# Nanobody variants against a DUF2007 domain-containing protein

The target was a DUF2007 domain-containing protein from Atribacterota.

Target sequence: MDYQTVKLAQNNIEAELIKGFLEAEGINVILKPSTQPYGGIAYFGDTGPIEVQVKENQVLQAKSIIHDMEIKPVE

Starting nanobody (VHH), numbered sequentially along the chain: QLQLVESGGGLVQAGGSLRLSCTASGSYNLMGWFRQGPGKEREFVAVIIVEKGRTFYVDSVKGRFTISRDNAKNTLYLQMNSLKSEDTAVYYCAAFESSGGKLTPYWGKGTRVTVSS

Here is the predicted structure of the unmutated complex.
Amino acid sequence: MDYQTVKLAQNNIEAELIKGFLEAEGINVILKPSTQPYGGIAYFGDTGPIEVQVKENQVLQAKSIIHDMEIKPVE
Amino acid sequence: QLQLVESGGGLVQAGGSLRLSCTASGSYNLMGWFRQGPGKEREFVAVIIVEKGRTFYVDSVKGRFTISRDNAKNTLYLQMNSLKSEDTAVYYCAAFESSGGKLTPYWGKGTRVTVSS
Repeated sequence: MDYQTVKLAQNNIEAELIKGFLEAEGINVILKPSTQPYGGIAYFGDTGPIEVQVKENQVLQAKSIIHDMEIKPVE
Repeated sequence: QLQLVESGGGLVQAGGSLRLSCTASGSYNLMGWFRQGPGKEREFVAVIIVEKGRTFYVDSVKGRFTISRDNAKNTLYLQMNSLKSEDTAVYYCAAFESSGGKLTPYWGKGTRVTVSS
């Protein structure tokens, strides 16, 4: 069973929000500090980029929920 | 120009209820309540995706707190029931702007809730 990254969160606040909404829908989530040099910053403590990972078969559902979080309000 | 104004805090006995309000100067899709207790880090309490009505609560408040939004008044609420002394904190309203796939938080000044035993 493979986990895939669906979002690179900027910090712990963003990561915990995404994890919370995903877990509320029954999605298994792993938060992993990013070590990628140019796609992110090497992890030094709890303020660096964080990979939000989900099981392969839940990727599409997870991306849909993350999209819902990023919707602009209608004026 | 982003202004978030909280109200409704106060002193209440354990087991009591309070309702917090937050009036926003703009429209936001992702809003929530955070709190910071004495000597503790700020933690989220409840968050809502307004357009979809999706909510998330920290485990310690599930079943006791309810987040809601009154679109006509552009006001976010937190109904707090069965309050415990560990709920004592400054409560902050938050709104999140999404730009380039990044969520940027904006905070109110906070409203204090004190739960006495």

All structures, and all verdicts on whether a mutation strengthened, weakened or preserved binding, were computed rather than measured.

## 1. E51I and F56N

Together, E51I in the nanobody's CDR2 and F56N just after that loop were predicted to improve binding, and this variant became the reference. E51 had only grazed target I71, P73 and V74, whereas I51 packed against I71, pairing nonpolar side chains. N56 kept the phenylalanine's contacts with G20 and F21 on a target helix and added a hydrogen bond to the G20 backbone. This step alone could not show which mutation was responsible.

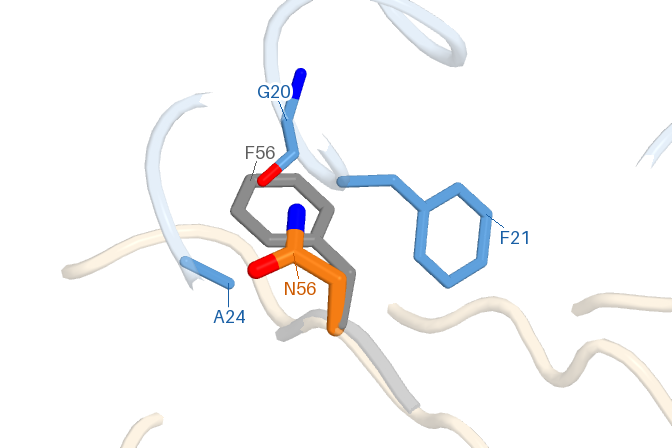
F56N beside target G20, F21 and A24, with the old side chain in gray, the new one in orange and target residues in blue. Here and below, any dashes link polar atoms that lie close in one sampled model; only those that persist from model to model count as bonds in the text.

## 2. L30K

With L30K in CDR1, the nanobody was predicted to bind far worse, so the reference kept its leucine. L30 had rested against target F21 and M69, which lie on separate helices. The lysine variant could not be placed reliably on the target, leaving its contacts unknown. A likely explanation was the cost of burying a charge against these hydrophobic side chains.

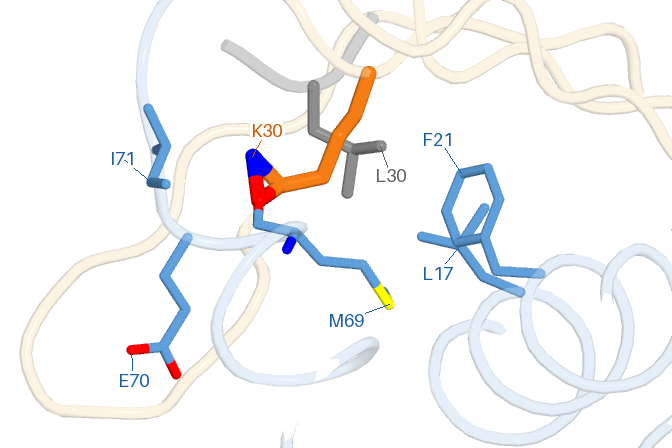
L30K with target L17, F21, M69, E70 and I71.

## 3. L30H

Histidine at the same position, L30H, was predicted to impair binding severely and was dropped. H30 still touched target F21 and M69, but the nanobody shifted. Its V47 now met target G20, and its I49 and K52 met target E25. Meanwhile, binder S27 left target P73, and binder N29 lost its hydrogen bonds to the backbone of target D68 and I71. The flat, polar ring probably fitted this hydrophobic site less well than leucine and displaced the neighboring loop residues.

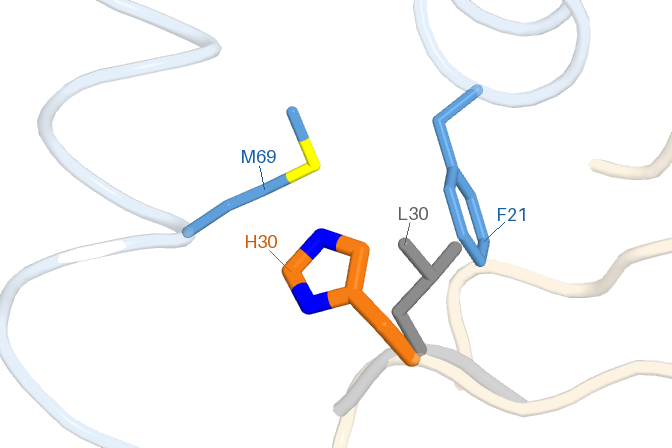
L30H near target F21 and M69, with the old binder overlaid on the new pose.

## 4. I48D and L103I

This step combined I48D at the start of CDR2 with L103I in CDR3. The variant was predicted to bind much worse, and neither mutation was kept. In the reference, I48 had made only glancing contact with target F21, and L103 had lain against target E14. No dependable pose emerged for the variant. Aspartate may have disturbed the nanobody's own hydrophobic packing, or the β-branched isoleucine may have fitted poorly, but the effects could not be separated.

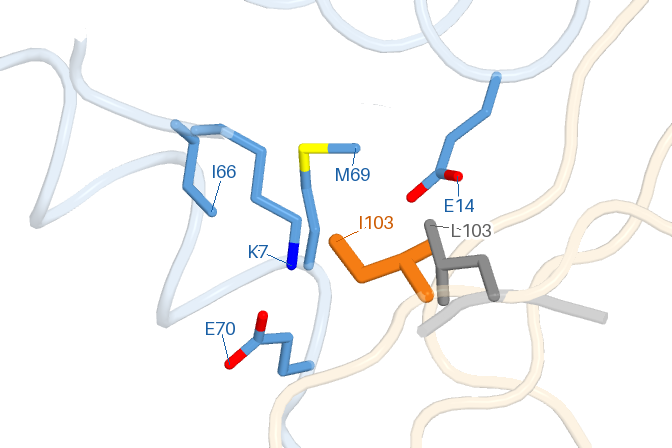
L103I with target K7, E14, I66, M69 and E70.

## 5. N29M and L103P

Pairing N29M in CDR1 with L103P in CDR3 was predicted to impair binding greatly, and the reference stood. N29 had touched target I71 and hydrogen-bonded to the backbone of D68 and I71, while L103 had contacted target E14. The new complex was too uncertain for its contacts to be read. Methionine lacks asparagine's hydrogen-bonding amide, and proline restricts a loop's backbone, so either mutation could have caused the loss.

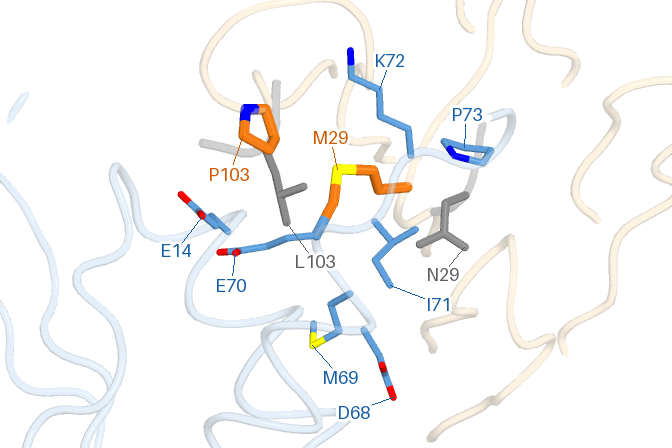
N29M and L103P with target E14 and the stretch from D68 to P73.

## 6. S98Y

The CDR3 mutation S98Y was predicted to improve binding and entered the reference. S98 had touched target E70 and hydrogen-bonded to its backbone. Y98 gave up that bond but stayed against E70, and it also reached target E14 on the other helix, both packing against it and forming a hydrogen bond. Tyrosine's length and terminal hydroxyl probably suited the span between the helices.

Elsewhere, binder N29 gained a hydrogen bond to the target M69 backbone, and binder R54 and N56 met target I65 and A24, respectively. Binder F34 and F44 parted from target I13 and L17, and the G101 backbone lost its hydrogen bond to target K7.

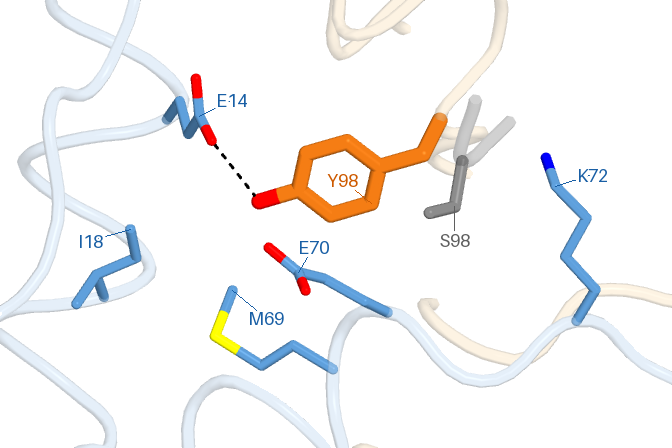
S98Y among target E14, I18, M69, E70 and K72.

## 7. S99D

At the next CDR3 position, S99D left predicted binding about the same and was not carried forward. Neither serine nor aspartate held a consistent contact with the target, so the added negative charge apparently had little to act on.

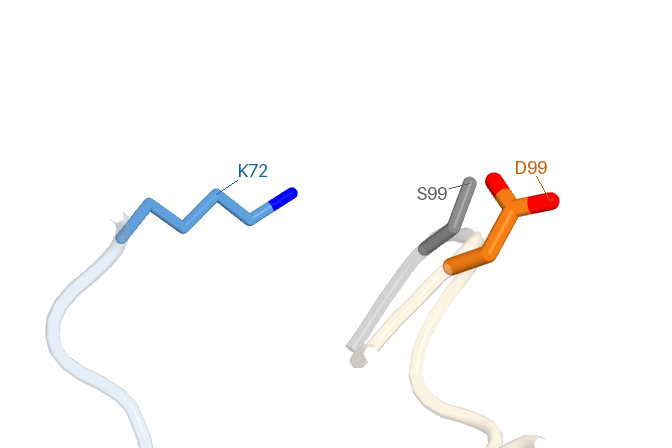
S99D shown with target K72.

## 8. N29E

The N29E variant was predicted to bind far worse and was set aside. N29 had hydrogen-bonded to the backbone of target D68, M69 and I71, where a helix runs into a loop. E29 merely brushed I71 and P73. Binder S27 and I51 also lost their contacts with target P73 and I71, respectively, although Y98 gained one with target M69.

Backbone carbonyls at the end of a helix can accept hydrogen bonds from an asparagine amide. A charged glutamate cannot donate these bonds and may be repelled there, which probably explained the loss.

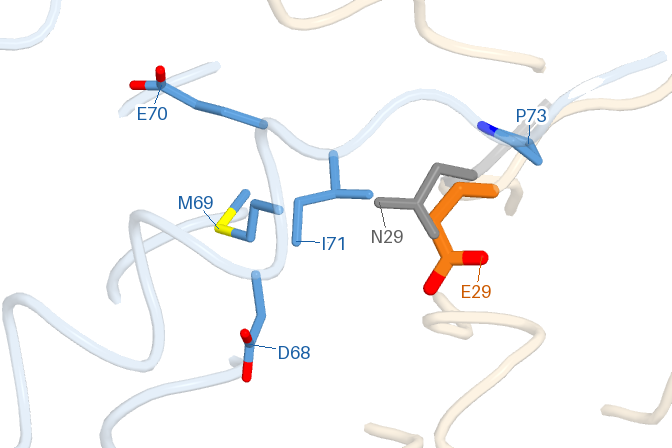
N29E beside target D68, M69, E70, I71 and P73.

## 9. I49V

Shortening a CDR2 side chain with I49V made no clear difference to predicted binding, and the reference retained isoleucine. Valine reached the same target residues, F21, D68 and M69. Nearby, binder I51, K52 and R54 picked up contacts with target P73, I71 and F21, respectively. The site appeared to tolerate a slightly smaller aliphatic residue.

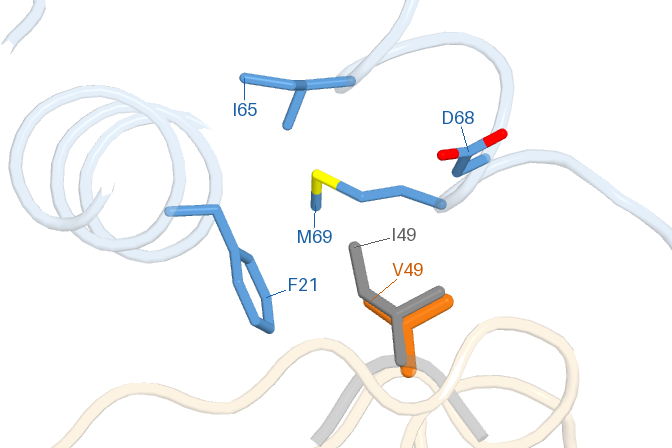
I49V with target F21, I65, D68 and M69.

## 10. K102N and L103T

The adjacent CDR3 mutations K102N and L103T were predicted to impair binding sharply, and both were discarded. Position 102 only skimmed target Q10 as either lysine or asparagine. T103 preserved leucine's contact with target E14 and added a hydrogen bond to it. However, binder L30, R54 and N56 lost their packing against target M69, I65 and A24, respectively.

The new hydrogen bond apparently did not make up for looser packing elsewhere. Leucine's nonpolar bulk may have mattered, but the effect of removing the lysine could not be excluded.

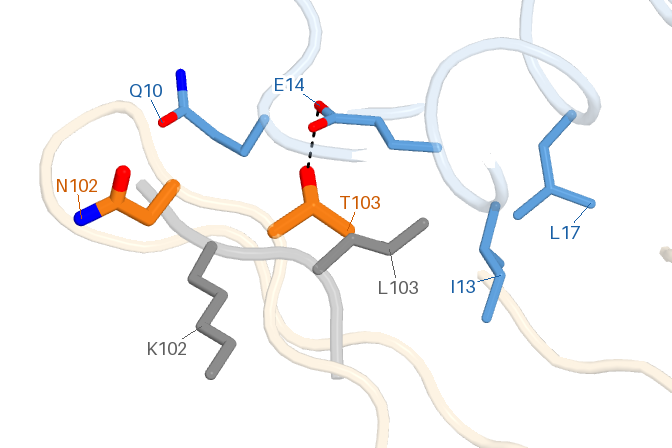
L103T and K102N near target Q10, I13, E14 and L17.

## 11. N56F

N56F restored the starting residue just after CDR2. This variant was predicted to bind better and became the reference. N56 had contacted target G20, F21 and A24, whereas F56 covered L17, G20 and F21, and binder R54 also settled against F21. Glycine leaves an open patch on a helix, and an aromatic ring probably covered this patch and its hydrophobic neighbors better than a small amide did.

The result suggested that E51I had supplied the gain in step 1, although Y98 had since changed the background.

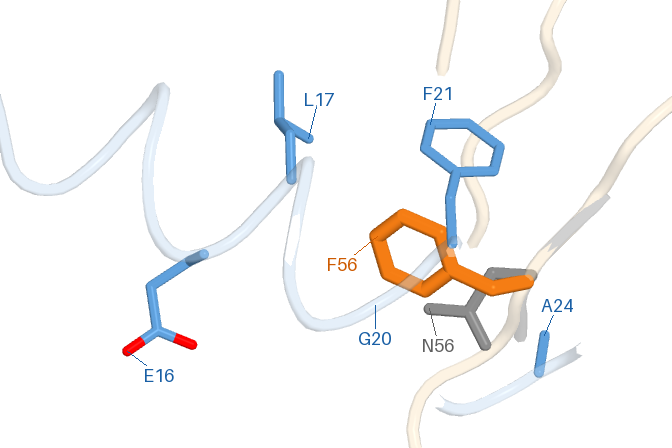
N56F alongside target E16, L17, G20, F21 and A24.

## 12. R54E

Reversing a CDR2 charge with R54E was predicted to impair binding, so arginine stayed. R54 had formed salt bridges with target E25 and D68 while lying against F21 and I65. E54 lost these interactions and put a negative charge close to D68. Binder K52 formed a salt bridge with D68, but this seemingly fell short of replacing a long, positive side chain that linked acidic residues on both helices.

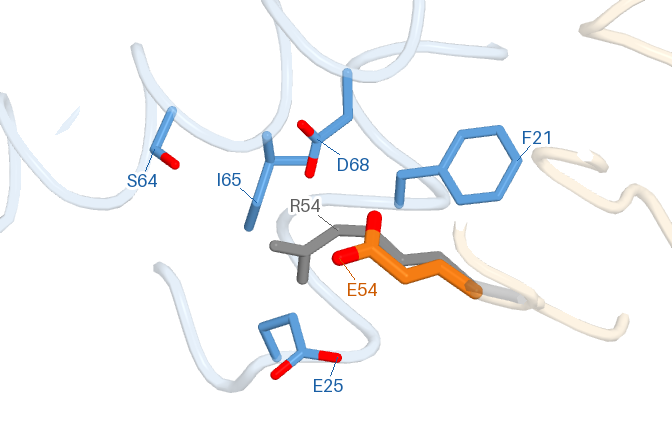
R54E among target F21, E25, S64, I65 and D68.

## 13. S27D

With S27D in CDR1, the nanobody was predicted to bind about as well as the reference, which remained unchanged. Serine and aspartate both rested against P73 in the target loop. This contact seemed to accommodate a small side chain with or without a negative charge.

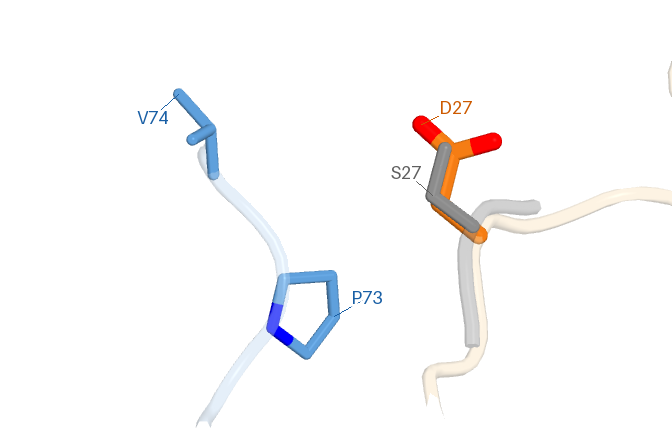
S27D next to target P73 and V74.

## 14. I49H

The CDR2 variant I49H was predicted to bind worse and was not adopted. H49 kept contact with target F21 and D68 and added a hydrogen bond to the D68 backbone, but it no longer reached M69. Binder N29 lost its hydrogen bonds to the backbone of target D68 and M69 and took over the contact with target P73 from binder S27. Binder R54 gained packing against target E25.

Since valine had been tolerated, the problem was probably histidine's shape and polarity, which seemed to unsettle both the hydrophobic packing and the nearby hydrogen bonds.

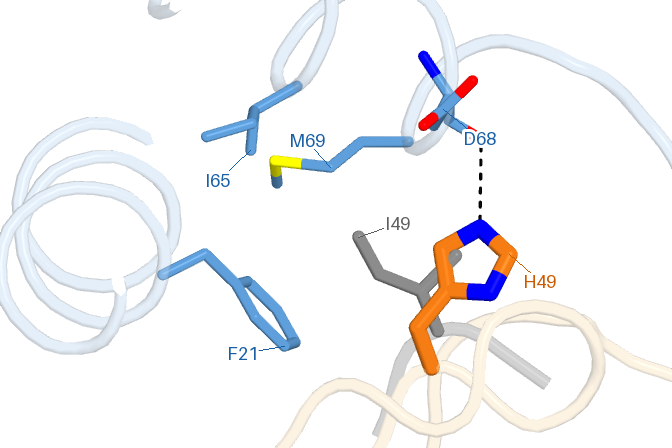
I49H with target F21, I65, D68 and M69.

## 15. V47H

V47H, on the strand leading into CDR2, was predicted to leave binding essentially unchanged, and valine was retained. Histidine lay against target L17 and F21, as valine had. Binder K102 gained contact with target Q10, while R54 lost contact with target F21. Position 47 may have had more room or solvent exposure than positions 30 and 49, although the contacts did not establish why it tolerated histidine.

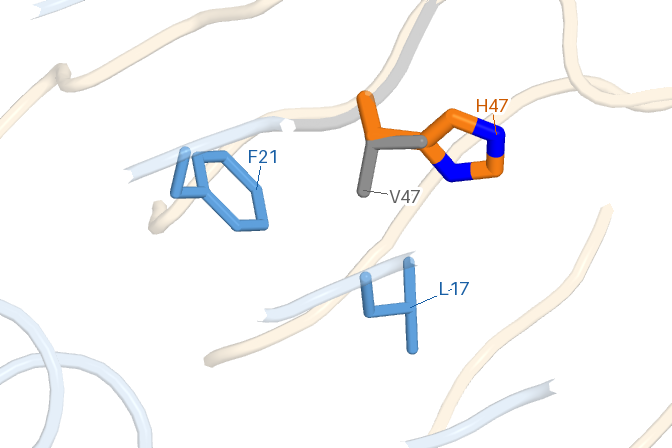
V47H beside target L17 and F21.

## 16. S99K

Adding a positive charge to CDR3 with S99K had little effect on predicted binding, and the reference kept serine. Despite its greater reach, lysine found no lasting partner on the target, just as serine had found none.

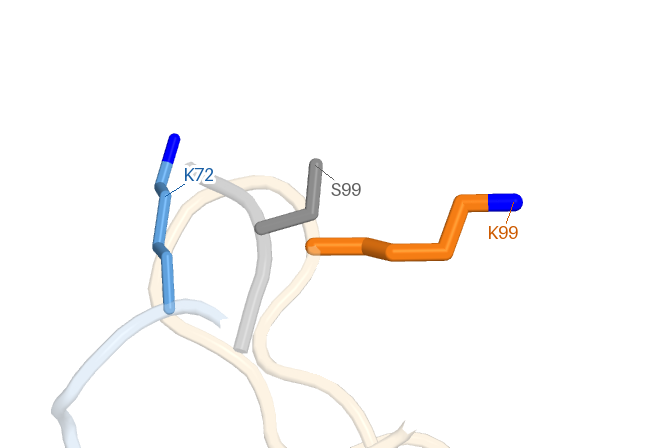
S99K shown with target K72.

## 17. S99E

The S99E variant was predicted to bind much like the reference and was not kept. Glutamate, like serine, made no persistent target contact. Together with the aspartate and lysine results, this suggested that charge of either sign mattered little here.

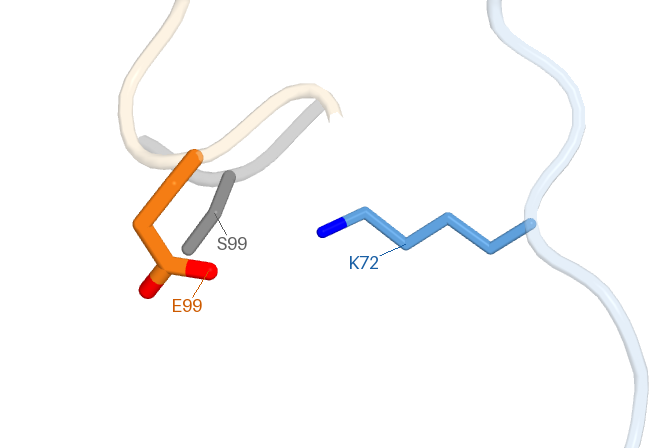
S99E and target K72 in close-up.

## 18. S99Y

Placing an aromatic ring at the same position, S99Y, was predicted to preserve binding at about the same level, so the reference stood. Neither serine nor tyrosine engaged the target steadily. The benefit of tyrosine at neighboring position 98 therefore seemed to depend on its exact placement in the loop.

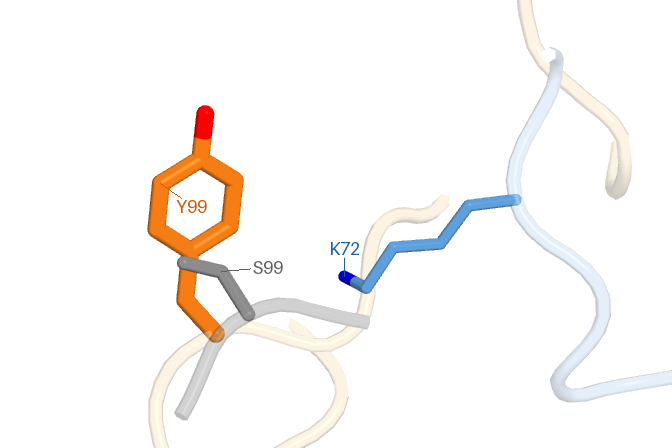
S99Y with target K72.

## The final design and what the predictions favor

The best design was the reference from step 11, which differed from the start by E51I and S98Y. It was predicted to bind far better than the starting nanobody, and its interface was modelled with confidence.

Final sequence: QLQLVESGGGLVQAGGSLRLSCTASGSYNLMGWFRQGPGKEREFVAVIIVIKGRTFYVDSVKGRFTISRDNAKNTLYLQMNSLKSEDTAVYYCAAFEYSGGKLTPYWGKGTRVTVSS

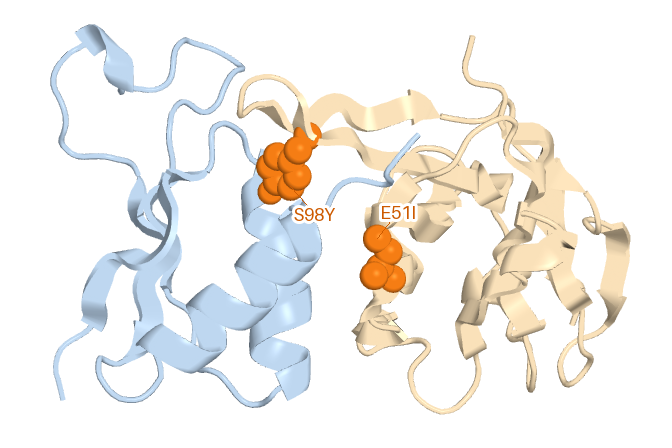
The whole final complex, with the target in pale blue, the binder in pale orange and the side chains changed by E51I and S98Y as orange spheres.

The predictions favored a hydrophobic center over target L17, G20, F21 and M69, supplied by binder L30, V47, I49, F56 and F96. Position 30 strongly preferred leucine to lysine or histidine. Position 49 accepted isoleucine or valine but fared worse with histidine, which position 47 tolerated. Phenylalanine outperformed asparagine at 56, and a nonpolar residue at 51 appeared to suit target I71.

Around that center, the models favored precisely placed polar groups: asparagine at 29 for the target backbone at D68, M69 and I71, arginine at 54 for target E25 and D68, and tyrosine at 98 spanning target E14 and E70. Keeping binder I48, K102 and L103 was the cautious choice, since they were changed only in paired mutations, all predicted to bind far worse. Position 99 tolerated every substitution tried, and position 27 tolerated aspartate.

The predictions argued against placing lysine or histidine at 30 or histidine at 49, putting acidic residues at 29 or 54, and trading hydrophobic packing for an extra hydrogen bond.